The target was a polymerase beta nucleotidyltransferase domain-containing protein from Treponema.

Target sequence: MDFGLTESQKKILIGILQKYIKSGEGIVFGSRAMGTNTERSDIDIALKNVEFFSPYSLGDLIDEIAESDFPYLADVLIYEDITNPALKEHIDMVGKRLVT

Starting minibinder sequence: SPSLEEILQDRLDELRAYRDRRRRAYRRRRARRRAGEGPPPPPPPEPPPDADLLNPAVYSRRNAERAAEVDALEAALALLRQ

Co-folded model of the target and the binder:
């Protein structure tokens, strides 16, 4: 699944995730998971069952993406921190693993 | 008083405007980095952050909630306009 990304763009994102995340999975949701995205749509990623390599945080990961060559806005959140039931249901229903 | 359609459209316009400001700020910052220029200038004023928005996890979650709300408003407006 390419989520409307080029292979180079996908490699940038995955490489950064692998640097920061010891275990868990990245789940793409929103328009890029549903296939309704435009070329320049944001990418939405939920990290499920995530453990970061010490001493990294979600903020460090977000900062690294923002300073990279990734061309689109990326919103990254922790799945287990979600309290909004509509958002959680959306992710559960349409979410697709970034790496299969 | 405004119609339901007008209320939903106004909210959608607000959320799209915020998303567009975030996108423009990101593109400008990225373009400056690729050109080898120094740190970007401060972004234009955004809505004041809540205390929760200082936490990166909360900030990202609230942005994802806004994106989901855009999708829901688009669907609702499409139904009203059938």
């Amino acid at each position: 699944m390419d989520f409307g990304l080029t292979e180079s763009q996908k490699k940038i994102l995955i490489g950064i995730l692998q640097k920061y995340i010891k275990s868990g999975e990245g789940i793409v949701f929103g328009s890029r998971a549903m296939g309704t995205n435009t070329e320049r749509s944001d990418i939405d990623i939920a990290l499920k069952n995530v453990e970061f390599f010490s001493p990294y945080s979600l903020g460090d990961l977000i900062d690294e993406i923002a300073e990279s060559d990734f061309p689109y806005l990326a919103d990254v959140l922790i799945y287990e921190d979600i309290t909004n039931p509509a958002l959680k249901e959306h992710i559960d229903m349409v979410g697709k693993r970034l790496v299969t | 008083s405004p119609s339901l359609e007008e209320i939903l459209q106004d909210r959608l316009d607000e959320l799209r405007a915020y998303r567009d400001r975030r996108r423009r700020a990101y593109r400008r910052r990225r373009a400056r980095r690729r050109a080898g220029e120094g740190p970007p200038p401060p972004p234009p004023p955004e809505p004041p952050p809540d205390a929760d928005l200082l936490n990166p996890a909360v900030y990202s979650r609230r942005n994802a909630e806004r994106a989901a709300e855009v999708d829901a408003l688009e669907a609702a407006l499409a139904l009203l306009r059938q």

All structures and effects described here were computed rather than measured, with each outcome judged at the predicted binding interface.

## Candidate 1: position 71

The change p.Asp71Ile, in the binder's third helix, was predicted to strengthen binding greatly. The aspartate had only grazed target Met34, whereas isoleucine packed against both Met34 and Gly30. A branched hydrocarbon probably suited this nonpolar patch better than a carboxylate, which is costly to withdraw from water. Elsewhere, binder Ala57 came to rest on target Leu58, and binder Ser60 stopped packing against target Val76. This candidate became the working design.

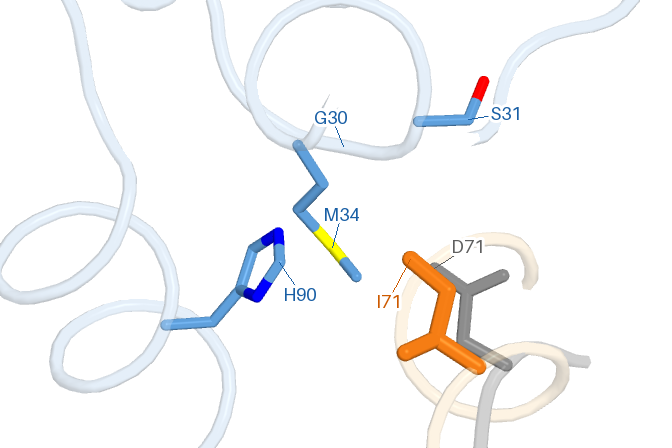
The p.Asp71Ile change, with the old side chain in gray, the new one in orange, and target Gly30, Ser31, Met34 and His90 in blue. In every panel, a dashed line is a polar contact in that particular model; the description keeps to bonds found in a majority of the models.

## Candidate 2: position 30

In the first helix, p.Arg30Tyr brought a large predicted loss and was not kept. The arginine had hydrogen-bonded to the backbone of target Asp69 and Phe70 while lying against Pro71. The variant could not be placed reliably on the target, so its contacts were unknown, but a rigid phenol may have been unable to follow this loop as a flexible arginine could.

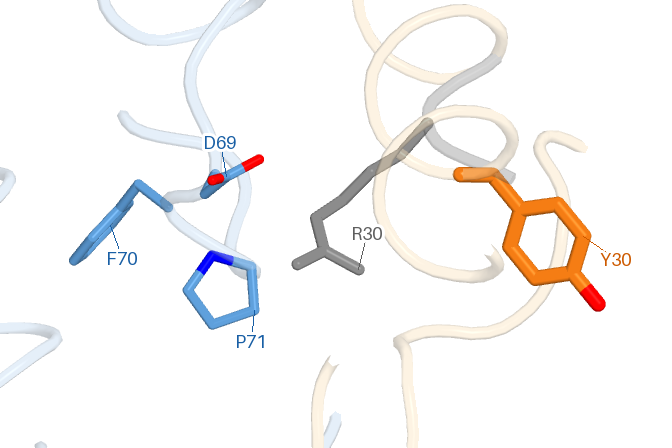
The p.Arg30Tyr change beside target Asp69, Phe70 and Pro71.

## Candidate 3: positions 22 and 65

Combining p.Arg22Met in the first helix with p.Glu65Gln in the third sharply reduced predicted binding. Binder Arg22 had formed a salt bridge with target Asp75 and leaned on Leu73, while binder Glu65 had rested on target Asn84. Neither replacement held a stable contact, and the binder shifted, bringing its Arg19 into salt bridges with target Asp42 and Asp44. Either lost charge could have contributed, and both changes were discarded.

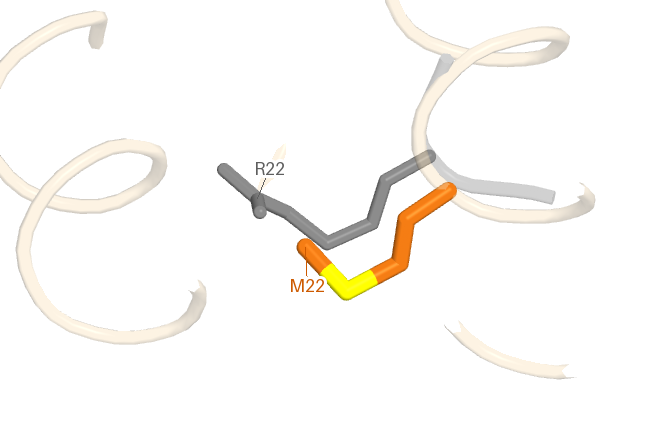
The p.Arg22Met change, with the old binder laid onto the new pose and no target residue near enough to draw.

## Candidate 4: positions 61 and 67

The third-helix pair p.Arg61Leu and p.Ala67Tyr was predicted to impair binding severely and was set aside. Binder Arg61 had lain against target Leu77, and binder Ala67 had just brushed target Asp44. No dependable arrangement emerged for the new complex. Tyrosine may have crowded the interface, or leucine may have lacked the arginine's reach.

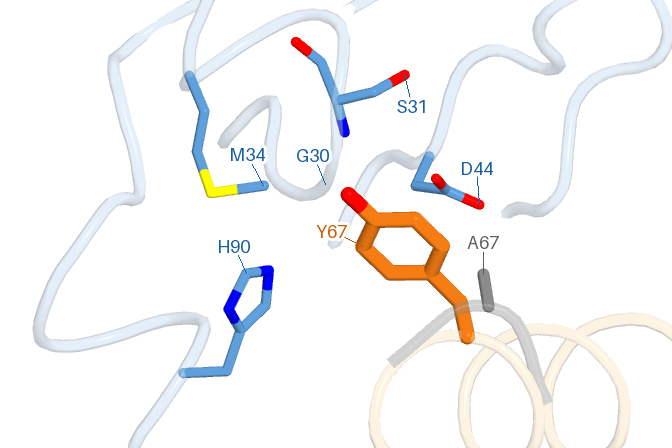
The p.Ala67Tyr change among target Gly30, Ser31, Met34, Asp44 and His90.

## Candidate 5: positions 23 and 30

With p.Arg23Lys and p.Arg30Tyr together in the first helix, predicted affinity decreased steeply, and neither was retained. Binder Arg23 had paired with target Asp42 and touched Leu73, while binder Arg30 had held the target loop around Phe70. The variant's placement was again uncertain. Since p.Arg30Tyr alone had given a similar result, little could be learned about the lysine.

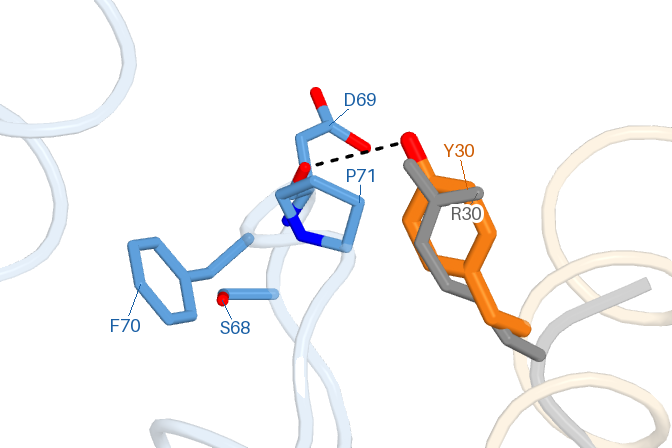
The p.Arg30Tyr change with target Ser68, Asp69, Phe70 and Pro71.

## Candidate 6: position 57

Predicted binding was improved by p.Ala57Val in the third helix. Like alanine, valine sat against Leu58 in a target helix, and its extra methyl groups plausibly made that hydrophobic contact fuller. Binder Arg22 also gained a salt bridge to target Asp42, and binder Ala68 reached target His90, so part of the benefit may have been indirect. The change joined Ile71 in the working design.

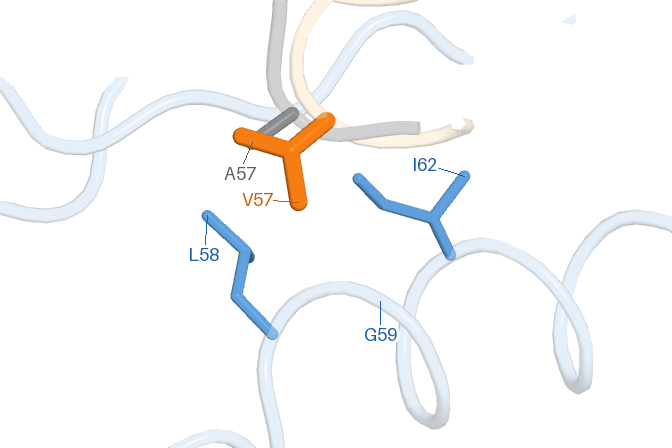
The p.Ala57Val change beside target Leu58, Gly59 and Ile62.

## Candidate 7: positions 26 and 68

Together, p.Tyr26Phe in the first helix and p.Ala68Val in the third yielded a predicted gain. Phenylalanine preserved the tyrosine's packing against target Pro71, Tyr72 and Leu73, but gave up contact with Ala66 and a hydrogen bond to the Phe70 backbone. Valine kept the alanine's contact with target His90 and added Leu87. Better nonpolar packing may have outweighed the lost bond, although neither change was tested alone. Both entered the working design.

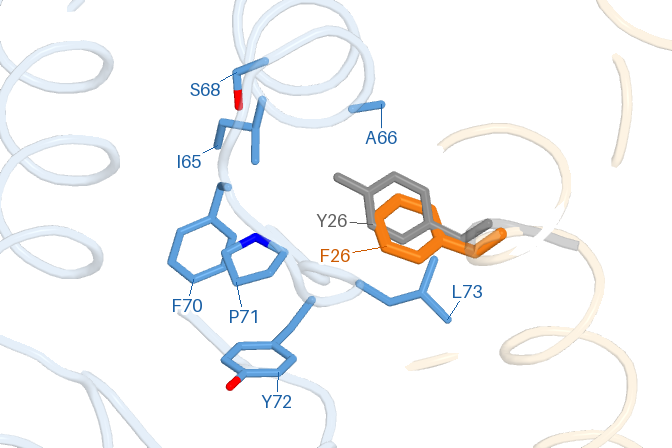
The p.Tyr26Phe change among target residues including Ala66, Phe70, Pro71, Tyr72 and Leu73.

## Candidate 8: positions 23 and 60

The changes p.Arg23Ser and p.Ser60Asn, in the first and third helices respectively, were predicted to weaken binding and were dropped. Binder Ser23 lost the salt bridge to target Asp42 and only skimmed Arg40 and Leu73. Binder Asn60 kept the hydrogen bond to the backbone of target Val76 and added packing against Ile62 and Asp75. The missing charge pair was a plausible cause, though not an isolated one.

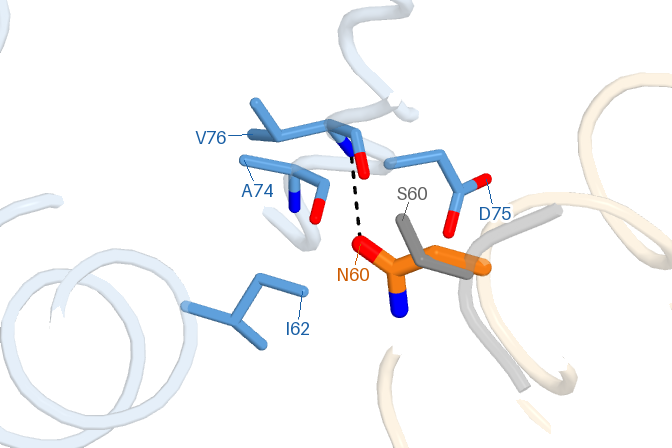
The p.Ser60Asn change with target Ile62, Ala74, Asp75 and Val76.

## Candidate 9: position 65

A predicted loss followed p.Glu65Asn in the third helix, so the glutamate stayed. Packing against target Asn84 gave way to a hydrogen bond with the same residue. Binder Ala64 gained contact with target Leu77 and Leu87, while binder Ile71 left target Gly30. The new bond apparently did not compensate for the glutamate's reach or charge.

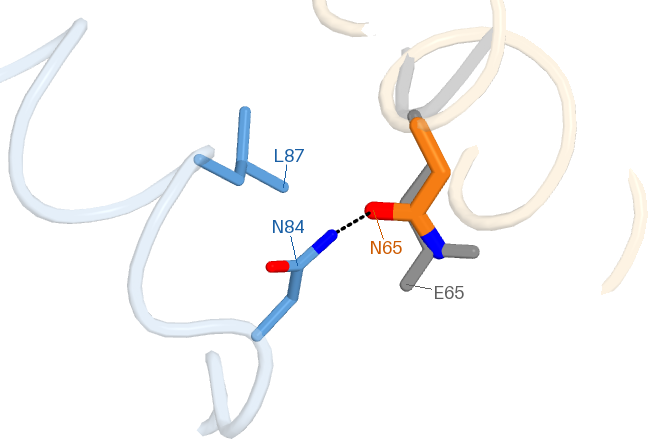
The p.Glu65Asn change beside target Asn84 and Leu87.

## Candidate 10: positions 23 and 26

Predicted affinity decreased with the first-helix changes p.Arg23His and p.Phe26Ile, and the working design stood. Histidine traded the salt bridge with target Asp42 for a hydrogen bond and lay against Arg40 and Leu73. Isoleucine retained target Leu73 but lost Pro71 and Tyr72. A weaker charge interaction, the absence of a broad ring, or both could have been responsible.

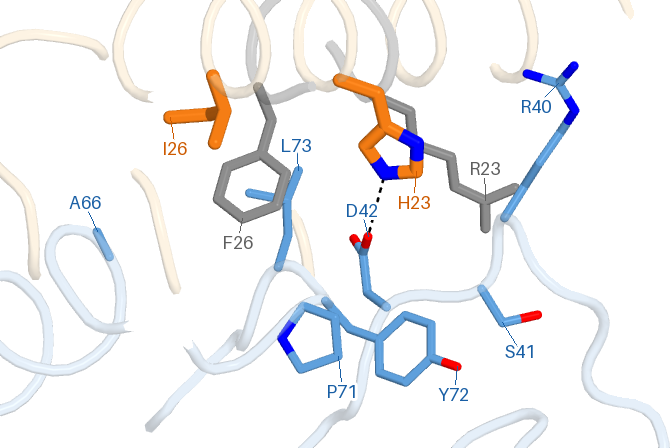
The p.Arg23His and p.Phe26Ile changes with target residues including Arg40, Asp42, Pro71, Tyr72 and Leu73.

## Candidate 11: position 65

The change p.Glu65Gly was predicted to weaken binding greatly and was not adopted. Glycine abandoned target Asn84 and made only glancing contact with Leu87. Besides removing a packing surface, it may have loosened the binder's third helix, since glycine disfavors helical structure.

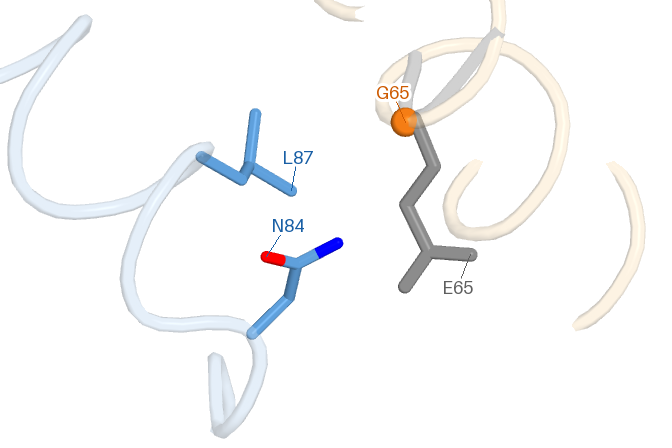
The p.Glu65Gly change near target Asn84 and Leu87.

## Candidate 12: positions 26 and 33

Introducing p.Phe26Trp and p.Arg33Leu into the first helix produced a large predicted loss, and both were rejected. Binder Phe26 had covered target Pro71 to Leu73, while binder Arg33 had formed a salt bridge with target Glu67 and hydrogen bonds to the Ala66 and Ser68 backbone. Leucine's side chain cannot supply these polar interactions, and tryptophan may have been too bulky, but without a trustworthy model of the complex both explanations remained tentative.

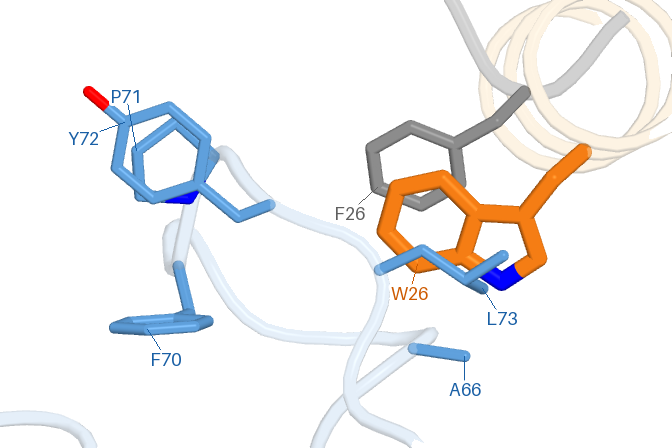
The p.Phe26Trp change among target Ala66, Phe70, Pro71, Tyr72 and Leu73.

## Candidate 13: position 75

Predicted binding was essentially unchanged by p.Ala75Ser, farther along the binder's third helix. Neither side chain engaged the target consistently, which probably explained why an added hydroxyl mattered so little. The working design kept its alanine.

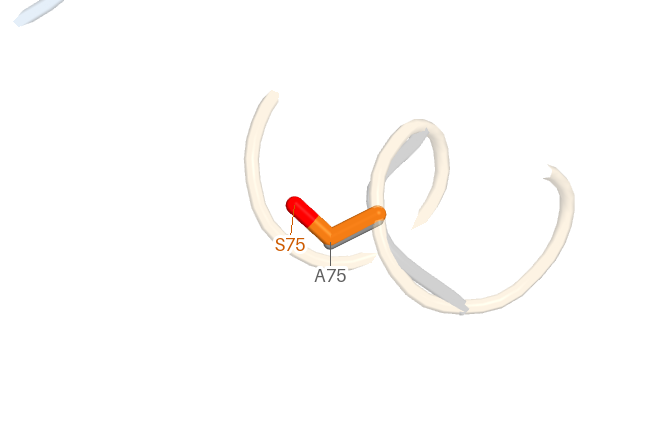
The p.Ala75Ser change, with no target residue close enough to draw.

## Candidate 14: positions 33 and 57

Pairing p.Arg33Lys in the first helix with p.Val57Met in the third strongly reduced predicted binding. Lysine preserved the charge, yet replaced the arginine's network around target Ala66, Glu67 and Ser68 with only a backbone hydrogen bond to Glu67. Methionine lost the valine's hold on target Leu58, and binder Arg34 parted from target Asp69. Side-chain shape may have mattered at either site, and neither change was carried forward.

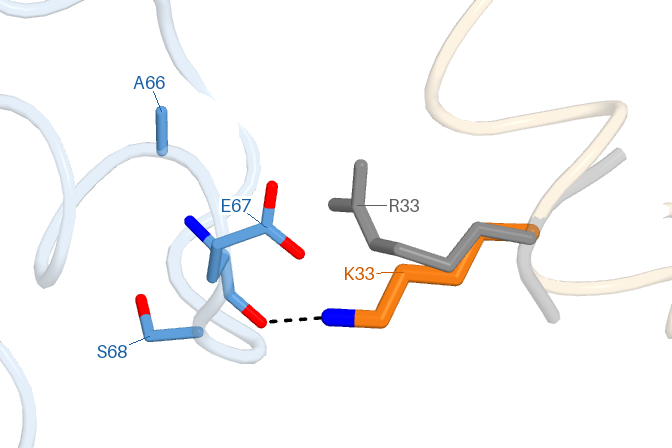
The p.Arg33Lys change beside target Ala66, Glu67 and Ser68.

## Candidate 15: position 65

Shortening the third-helix glutamate through p.Glu65Asp was predicted to impair binding severely, and the change was discarded. Aspartate kept both the charge and the packing against target Asn84, and even added a hydrogen bond to it. Farther away, binder Arg30 exchanged packing against target Pro71 for backbone hydrogen bonds to Ser68 and Phe70. These contacts did not explain so large a loss.

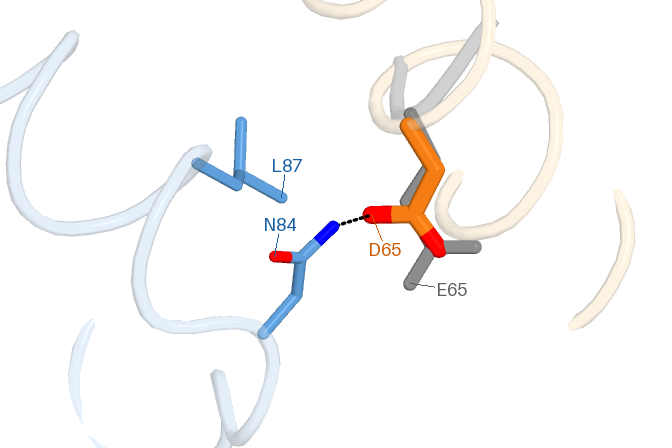
The p.Glu65Asp change with target Asn84 and Leu87.

## Candidate 16: positions 27 and 56

With p.Arg27Tyr in the first helix and p.Pro56Tyr in the third, predicted affinity decreased greatly, and neither was kept. Binder Arg27 had sat near the like-charged target Arg40, and binder Pro56 had nestled against target Ile62. The variant had no reliable placement. Any relief of repulsion may have been outweighed by the difficulty of fitting the larger rings.

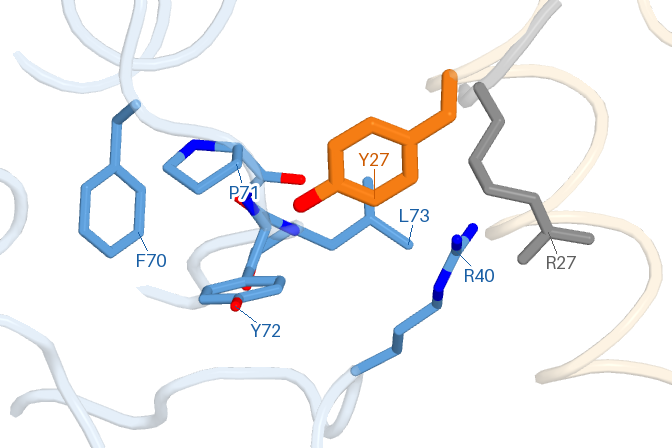
The p.Arg27Tyr change, with the variant laid onto the earlier design's pose, near target Arg40, Phe70, Pro71, Tyr72 and Leu73.

## What the predictions favored

The best design overall was candidate 7, which carried p.Tyr26Phe, p.Ala57Val, p.Ala68Val and p.Asp71Ile. Its interface was modelled with confidence and showed a large predicted gain over the start.

Final sequence: SPSLEEILQDRLDELRAYRDRRRRAFRRRRARRRAGEGPPPPPPPEPPPDADLLNPVVYSRRNAERAVEVIALEAALALLRQ

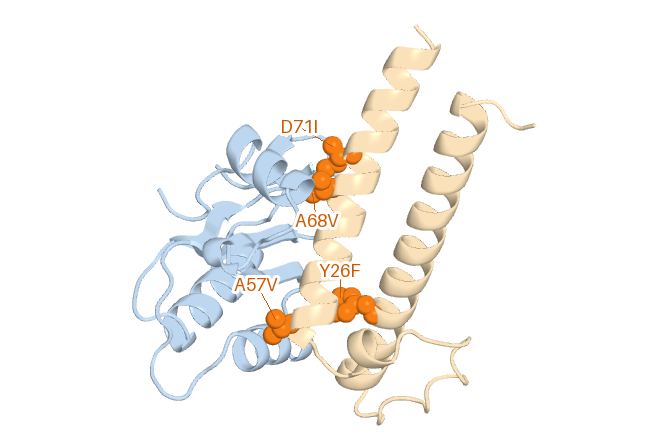
The whole final complex, with the target in pale blue, the binder in pale orange, and side chains that differ from the start as orange spheres.

Along the binder's first helix, the predictions favored arginines surrounding an aromatic ring. Binder Arg22 and Arg23 paired with target Asp42, and Arg22 also reached target Asp75. Binder Arg29, Arg30, Arg33 and Arg34 engaged the acidic side chains and exposed backbone from target Ala66 to Asp69. Between these groups, binder Phe26 covered target Pro71, Tyr72 and Leu73.

Along the third helix, they favored compact nonpolar side chains: binder Val57 against target Leu58, binder Val68 against target Leu87 and His90, and above all binder Ile71 against target Gly30 and Met34. The gains at 57 and 71 were seen individually, whereas those at 26 and 68 were seen only as a pair. Binder Pro56 and Ala64 added packing, binder Ser60 bonded to the backbone of target Val76, and glutamate at binder position 65 outperformed asparagine, aspartate and glycine beside target Asn84.

The predictions argued most directly against tyrosine at binder position 30, a shorter side chain at 65, and aspartate at 71. On the less specific evidence of paired changes, they also discouraged replacing binder Arg22, Arg23 or Arg33, and placing bulkier rings at 26, 56 or 67. An added hydrogen bond or a conserved charge was not, by itself, enough to preserve predicted binding.